Mutating a minibinder against the protease Prp

The target is the ribosomal processing cysteine protease Prp from Clostridia.

Target sequence: MIRVVFWQGTGGTFTGFTVTGHAGYRPKGEDIVCAAVSALAQTAVLSLKEHLEEEPVVSIQDGVLDCRLPAGLSPAGQEKARVILKTIEVGLKAIASDYRQYVAVEYKSI

Starting binder sequence: GNSKSEIAVELAEEYARKAFEIAKENPPDEELEKKFEELLKELKKKLKENGFDSDMISIVVGAVASVGTALVLKKAAKKQ

Folding the sequences together gives this model.
């Protein structure tokens, strides 16, 4: 099971995301789905790094990718981060809708 | 919330769903690539018409393009 958690702060705004369950052996076909999820997640990380005034806090360990927005973003930075994360969420949910046994998208408050 | 930020998200959602519908029809690879290219071109035009700057256009178009790539990978997984 690939699990994507979007972390939500006050007012339901995204503050980060975590992708788990990408490590180790995968059944045939599932590893391509992992590649698709990983591509979207890495695109989010790269876009945040490219467009925000401060870098996100990123950890990649043992098949767990954790990405958190930096503190102190300007209103413009917050808007860019919101657009990036909401757009990647759409892509991840589209994949999960066809692969419900393998991919889950979840939401948690910090 | 700012209405401009909401417009960008709504356009991204609309075009990601259009990309999903194109992939769901399972067209030949050449037709799929052409339809995605036309879709991204239309999205870029709409973002310019709504007054978004180059940074935001790059963010939205890049993200929808990544969704298109992920949908192609998803399609290949179903064949295996």

All structures and outcomes here are computed predictions, not measurements.

With phenylalanine 20 to arginine and isoleucine 59 to tryptophan, predicted binding goes down from the starting design. The binder's Phe20, on helix 1, rests on target Ala94, while Ile59, on helix 3, sits among target His51, Lys80 and Ile84. The variant cannot be placed reliably, so its contacts are unknown, though tryptophan may be too bulky for that site.

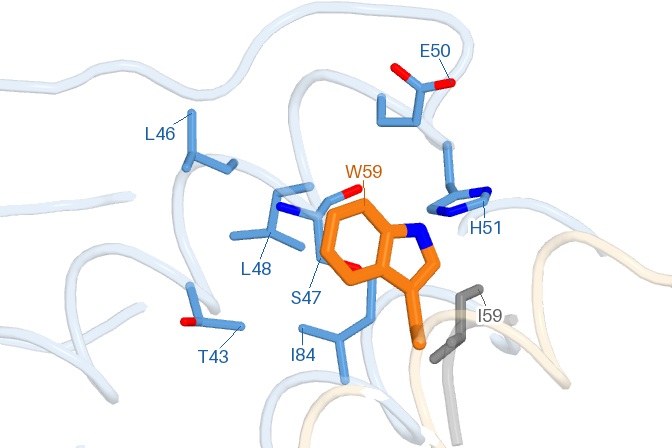
Isoleucine 59 to tryptophan, overlaid on the earlier pose, with the old side chain gray, the new one orange and target residues, including His51 and Ile84, blue. Only one of the repeated predictions is pictured each time, with dashes for its possible hydrogen bonds; the text goes by what most predictions agree on, which may be fewer bonds.

For isoleucine 59 to tyrosine with alanine 63 to aspartate, the affinity prediction is a decline from the start. Again the binding position is uncertain. The binder's Ala63 lies against target Thr87, where aspartate might bury a charge, but either mutation could be responsible.

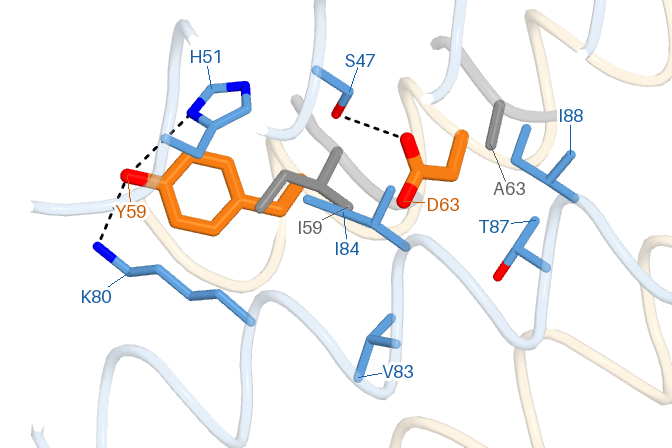
Isoleucine 59 to tyrosine and alanine 63 to aspartate, with target His51, Ile84 and Thr87.

The variant with phenylalanine 20 to tyrosine and alanine 77 to lysine is predicted to bind worse. Both mutations add polarity where the binder meets nonpolar target residues, Ala94 and Ile32 respectively. No dependable structure is available to check that explanation, and the starting design remains the current lead.

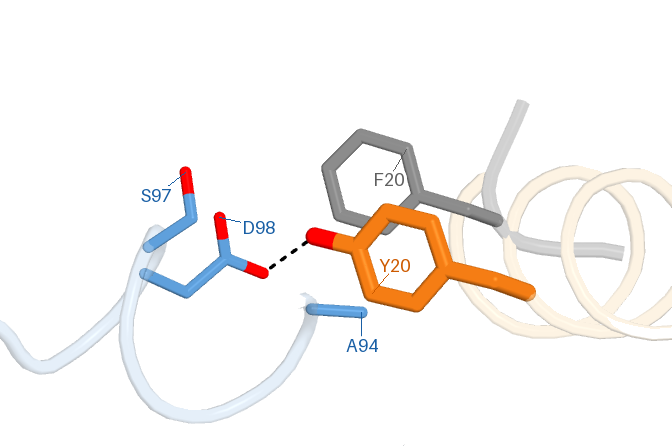
Phenylalanine 20 to tyrosine, with target Ala94, Ser97 and Asp98.

With lysine 74 to alanine, predicted binding goes up sharply. On helix 3, the lysine lies against target Asp98 and Tyr99 and forms a salt bridge with Asp98. Alanine keeps only the backbone hydrogen bond to Tyr99. Fitting a long, flexible side chain here may cost more than its salt bridge repays. This variant becomes the current lead.

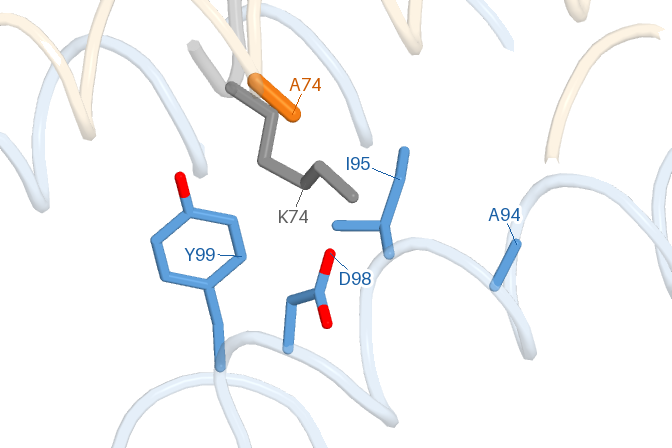
Lysine 74 to alanine, with target Ile95, Asp98 and Tyr99.

For alanine 74 to lysine with lysine 78 to glutamate, expected affinity declines from the current lead. The restored lysine touches target Tyr99 without the backbone hydrogen bond. The binder's Glu78 hydrogen-bonds to Tyr99 but cannot replace the salt bridge from Lys78 to target Asp98, so both mutations may contribute.

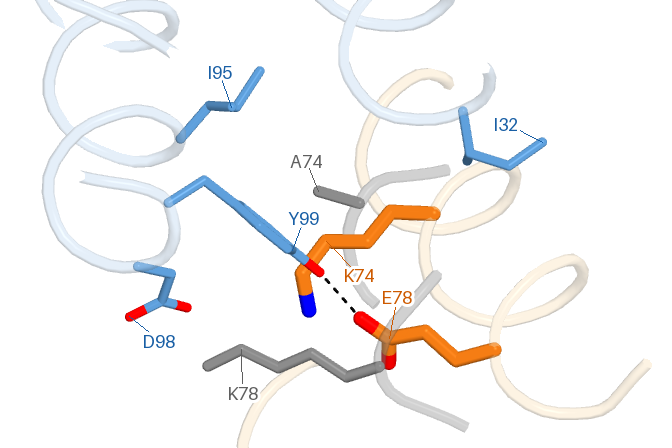
Alanine 74 to lysine and lysine 78 to glutamate, with target Asp98 and Tyr99.

The variant with aspartate 55 to glutamate and lysine 75 to arginine is predicted to bind better. On helix 3, Glu55 keeps the salt bridge to target Lys80 and the hydrogen bond to target His51, and now also presses against the histidine, plausibly through its extra methylene. The binder's Arg75 only grazes target Tyr99. Their effects cannot be separated, and both join the current lead.

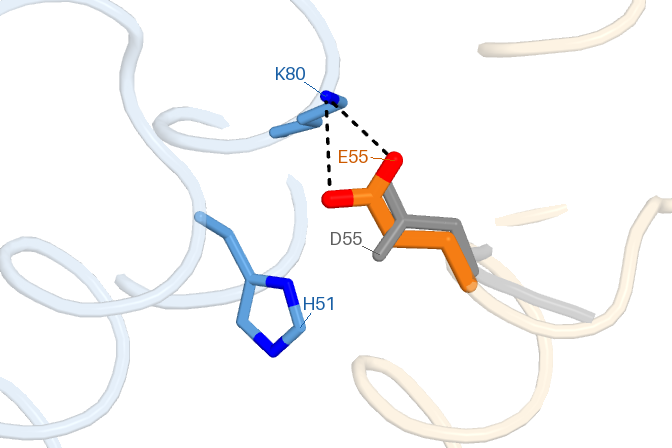
Aspartate 55 to glutamate, with target His51 and Lys80.

With glutamate 6 to histidine and alanine 74 to methionine, predicted binding goes down steeply. Binder position 6 loses its faint contact with target Arg82. Methionine reaches further, to target Val33 and Ala36, but the backbone hydrogen bond to Tyr99 disappears, and the binder's Ala70 and Ala77 lose contacts. A larger residue may prop the helix away even while touching more of the target.

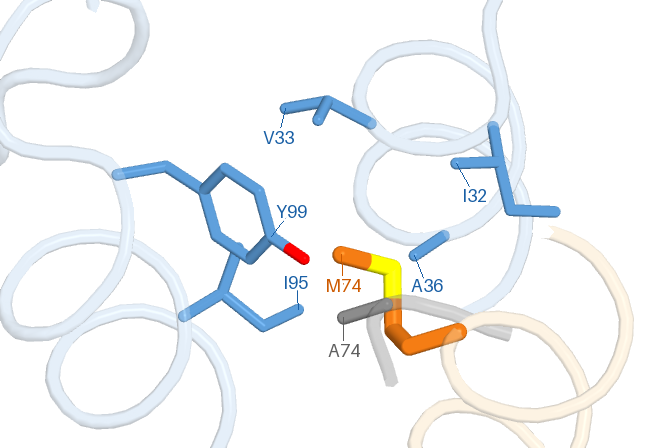
Alanine 74 to methionine, with target Val33, Ala36, Ile95 and Tyr99.

For arginine 17 to tyrosine with isoleucine 59 to threonine, the affinity prediction is a large decline. Either residue at binder position 17 touches target Val90. Threonine loses target Val83 and hydrogen-bonds to His51, while the binder's Glu55 loses its own bond to that histidine. The variant may be giving up hydrophobic packing merely to exchange one hydrogen bond for another.

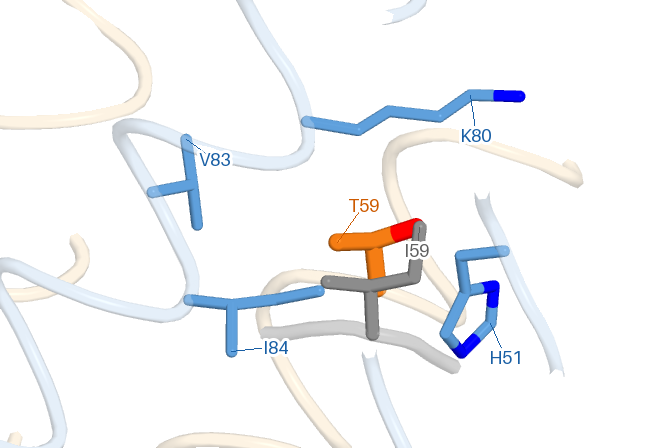
Isoleucine 59 to threonine, with target His51, Lys80, Val83 and Ile84.

The variant with alanine 8 to glycine and alanine 70 to glycine is expected to bind far worse. Binder position 8 hardly reaches target Val83 either way. The binder's Ala70 nestles against target Ala36 and Leu40, whereas glycine only brushes Ala36 and Ile95. Glycine's flexibility may also destabilize both helices.

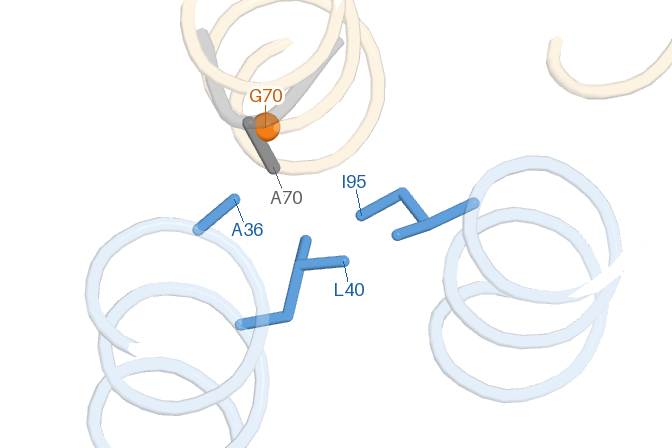
Alanine 70 to glycine, with target Ala36, Leu40 and Ile95.

With alanine 63 to proline, predicted binding goes down a long way. Proline still touches target Thr87, but the binder's Val67, Ala74 and Ala77 lose contacts, while others appear elsewhere. Proline lacks the backbone amide hydrogen that a helix relies on, so it probably distorts helix 3.

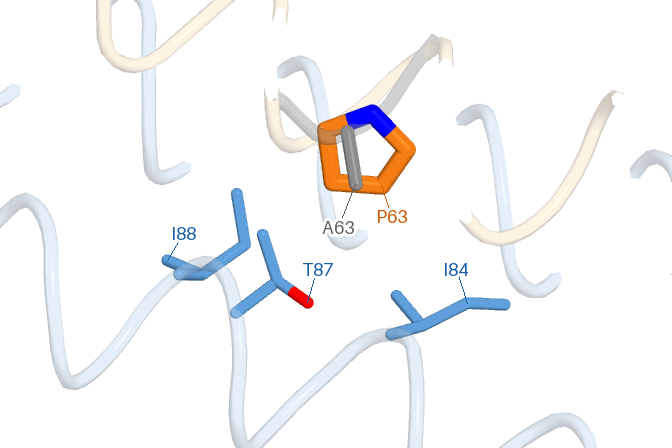
Alanine 63 to proline, with target Ile84, Thr87 and Ile88.

For glutamate 6 to aspartate with leucine 73 to isoleucine, expected affinity improves on the current lead. The shorter acid forms a salt bridge with target Arg82, which glutamate only skimmed. Isoleucine keeps leucine's contact with target Ala36 and adds Ala35. Both preserve the chemistry while changing the shape, suggesting a better fit at one site or both, and both are carried forward.

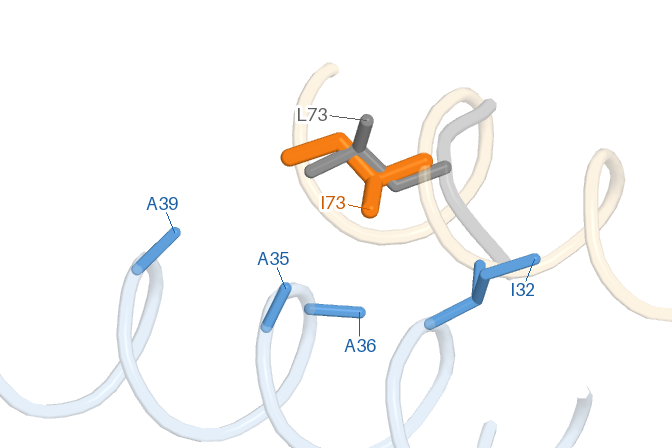
Leucine 73 to isoleucine, with target Ile32, Ala35 and Ala36.

The variant with alanine 74 to glutamate and lysine 78 to asparagine is predicted to bind far worse. Glutamate loses the backbone hydrogen bond to target Tyr99 and brings a negative charge beside target Asp98. Asparagine gives up the salt bridge to that same aspartate, so repulsion likely replaces attraction.

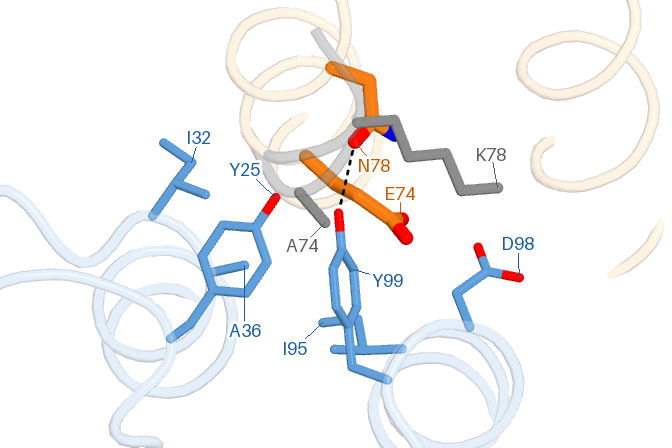
Alanine 74 to glutamate and lysine 78 to asparagine, with target Asp98 and Tyr99.

With valine 9 to methionine and isoleucine 59 to leucine, predicted binding drops sharply. Methionine keeps valine's target partners, Arg82, Val83 and Lys86, and leucine even adds Val83 to those of isoleucine. These contacts do not explain the drop. Nearby, however, the binder's Asp6 loses its salt bridge and Glu55 its hydrogen bond, so the new shapes may disturb their neighbors.

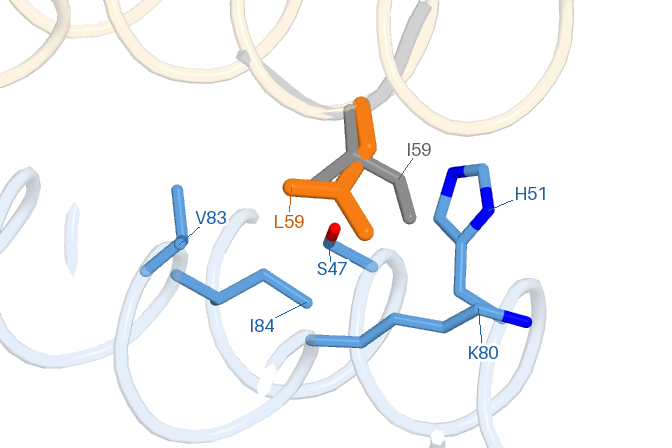
Isoleucine 59 to leucine, with target His51, Lys80, Val83 and Ile84.

For glutamate 13 to isoleucine with isoleucine 73 to methionine, the affinity prediction is a decline. The binder's Ile13 stays on target Val90 and removes a negative charge near target Glu89, while methionine adds a contact with target Ala39. Both changes look helpful, so the contacts leave this result unexplained.

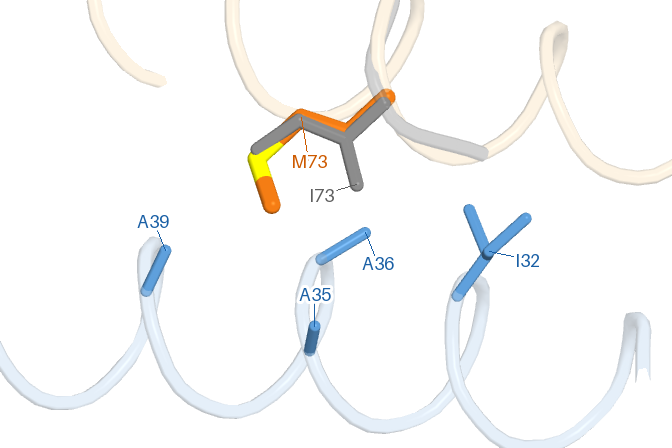
Isoleucine 73 to methionine, with target Ala35, Ala36 and Ala39.

The variant with aspartate 6 to glutamine and glutamate 13 to tryptophan is expected to bind much worse. Neutral glutamine forfeits the salt bridge to target Arg82. Tryptophan covers target Lys86 as well as Val90, but the binder's Val67 loses target Leu40 and Thr87. The missing charge pair, shifted packing or both could be at fault.

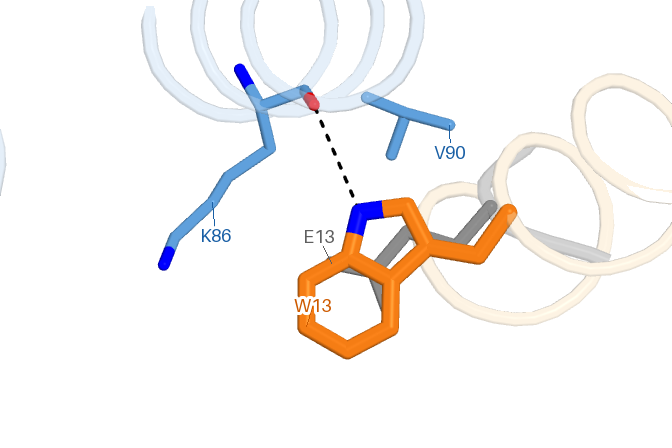
Glutamate 13 to tryptophan, with target Lys86 and Val90.

With serine 5 to alanine and asparagine 50 to lysine, predicted binding goes up. Alanine stays against target Glu79 but loses serine's hydrogen bond to target Arg82. Binder position 50, on helix 2, has no consistent target contact before or after. The contacts do not account for the gain, though both new residues favor helices and might stabilize the fold. Both mutations are kept.

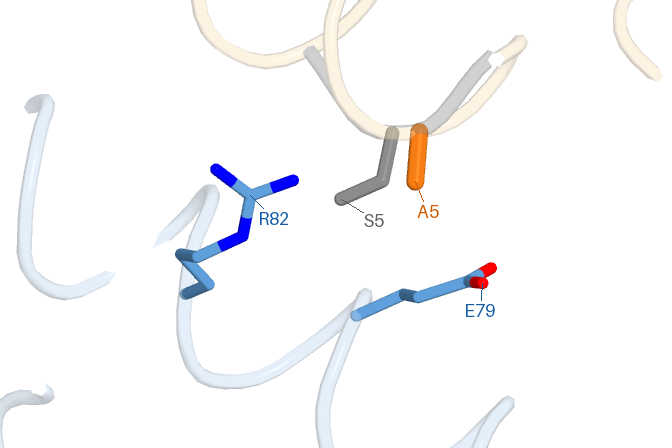
Serine 5 to alanine, with target Glu79 and Arg82.

This variant is the best overall and is predicted to bind far better than the start, with a confidently modelled interface. Its new residues are Ala5, Asp6, Lys50, Glu55, Ile73, Ala74 and Arg75.

Final binder sequence: GNSKADIAVELAEEYARKAFEIAKENPPDEELEKKFEELLKELKKKLKEKGFDSEMISIVVGAVASVGTALVIARAAKKQ

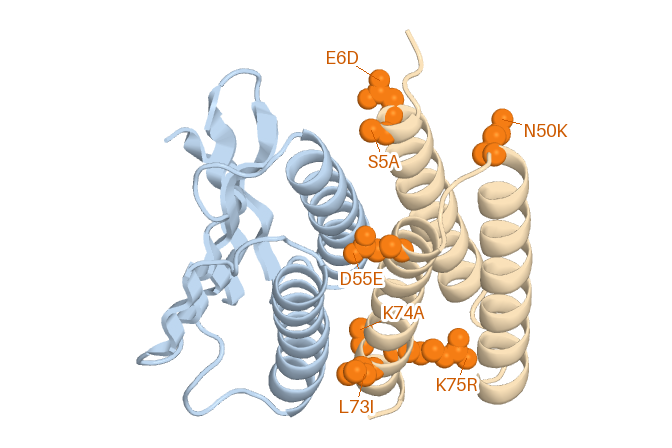
The final complex, with the target pale blue, the binder pale orange and side chains that differ from the start as orange spheres.

Against Prp, the predictions favor a largely nonpolar face built from binder helices 1 and 3. On helix 1, Val9, Ala12, Ala16 and Phe20 follow the target's Val83, Thr87, Val90 and Ala94. On helix 3, branched Ile59, Val67 and Ile73 meet the target around Ile84, Leu40 and Ala36, with small alanines at 63, 70, 74 and 77. Alanine at 74, beside target Ile95 and Tyr99, is the only gain traced to a single mutation.

Around that face, the favored designs pair binder Asp6 with target Arg82, binder Glu55 with target Lys80 and His51, and binder Lys78 with target Asp98. The predictions argue against proline at binder position 63 and long side chains at 74. Less certainly, because the mutations come in pairs, they also disfavor glycine in the contacting helices, added polarity at 20 or 77, replacing Ile59 even with leucine, and removing the charges at 6 and 78.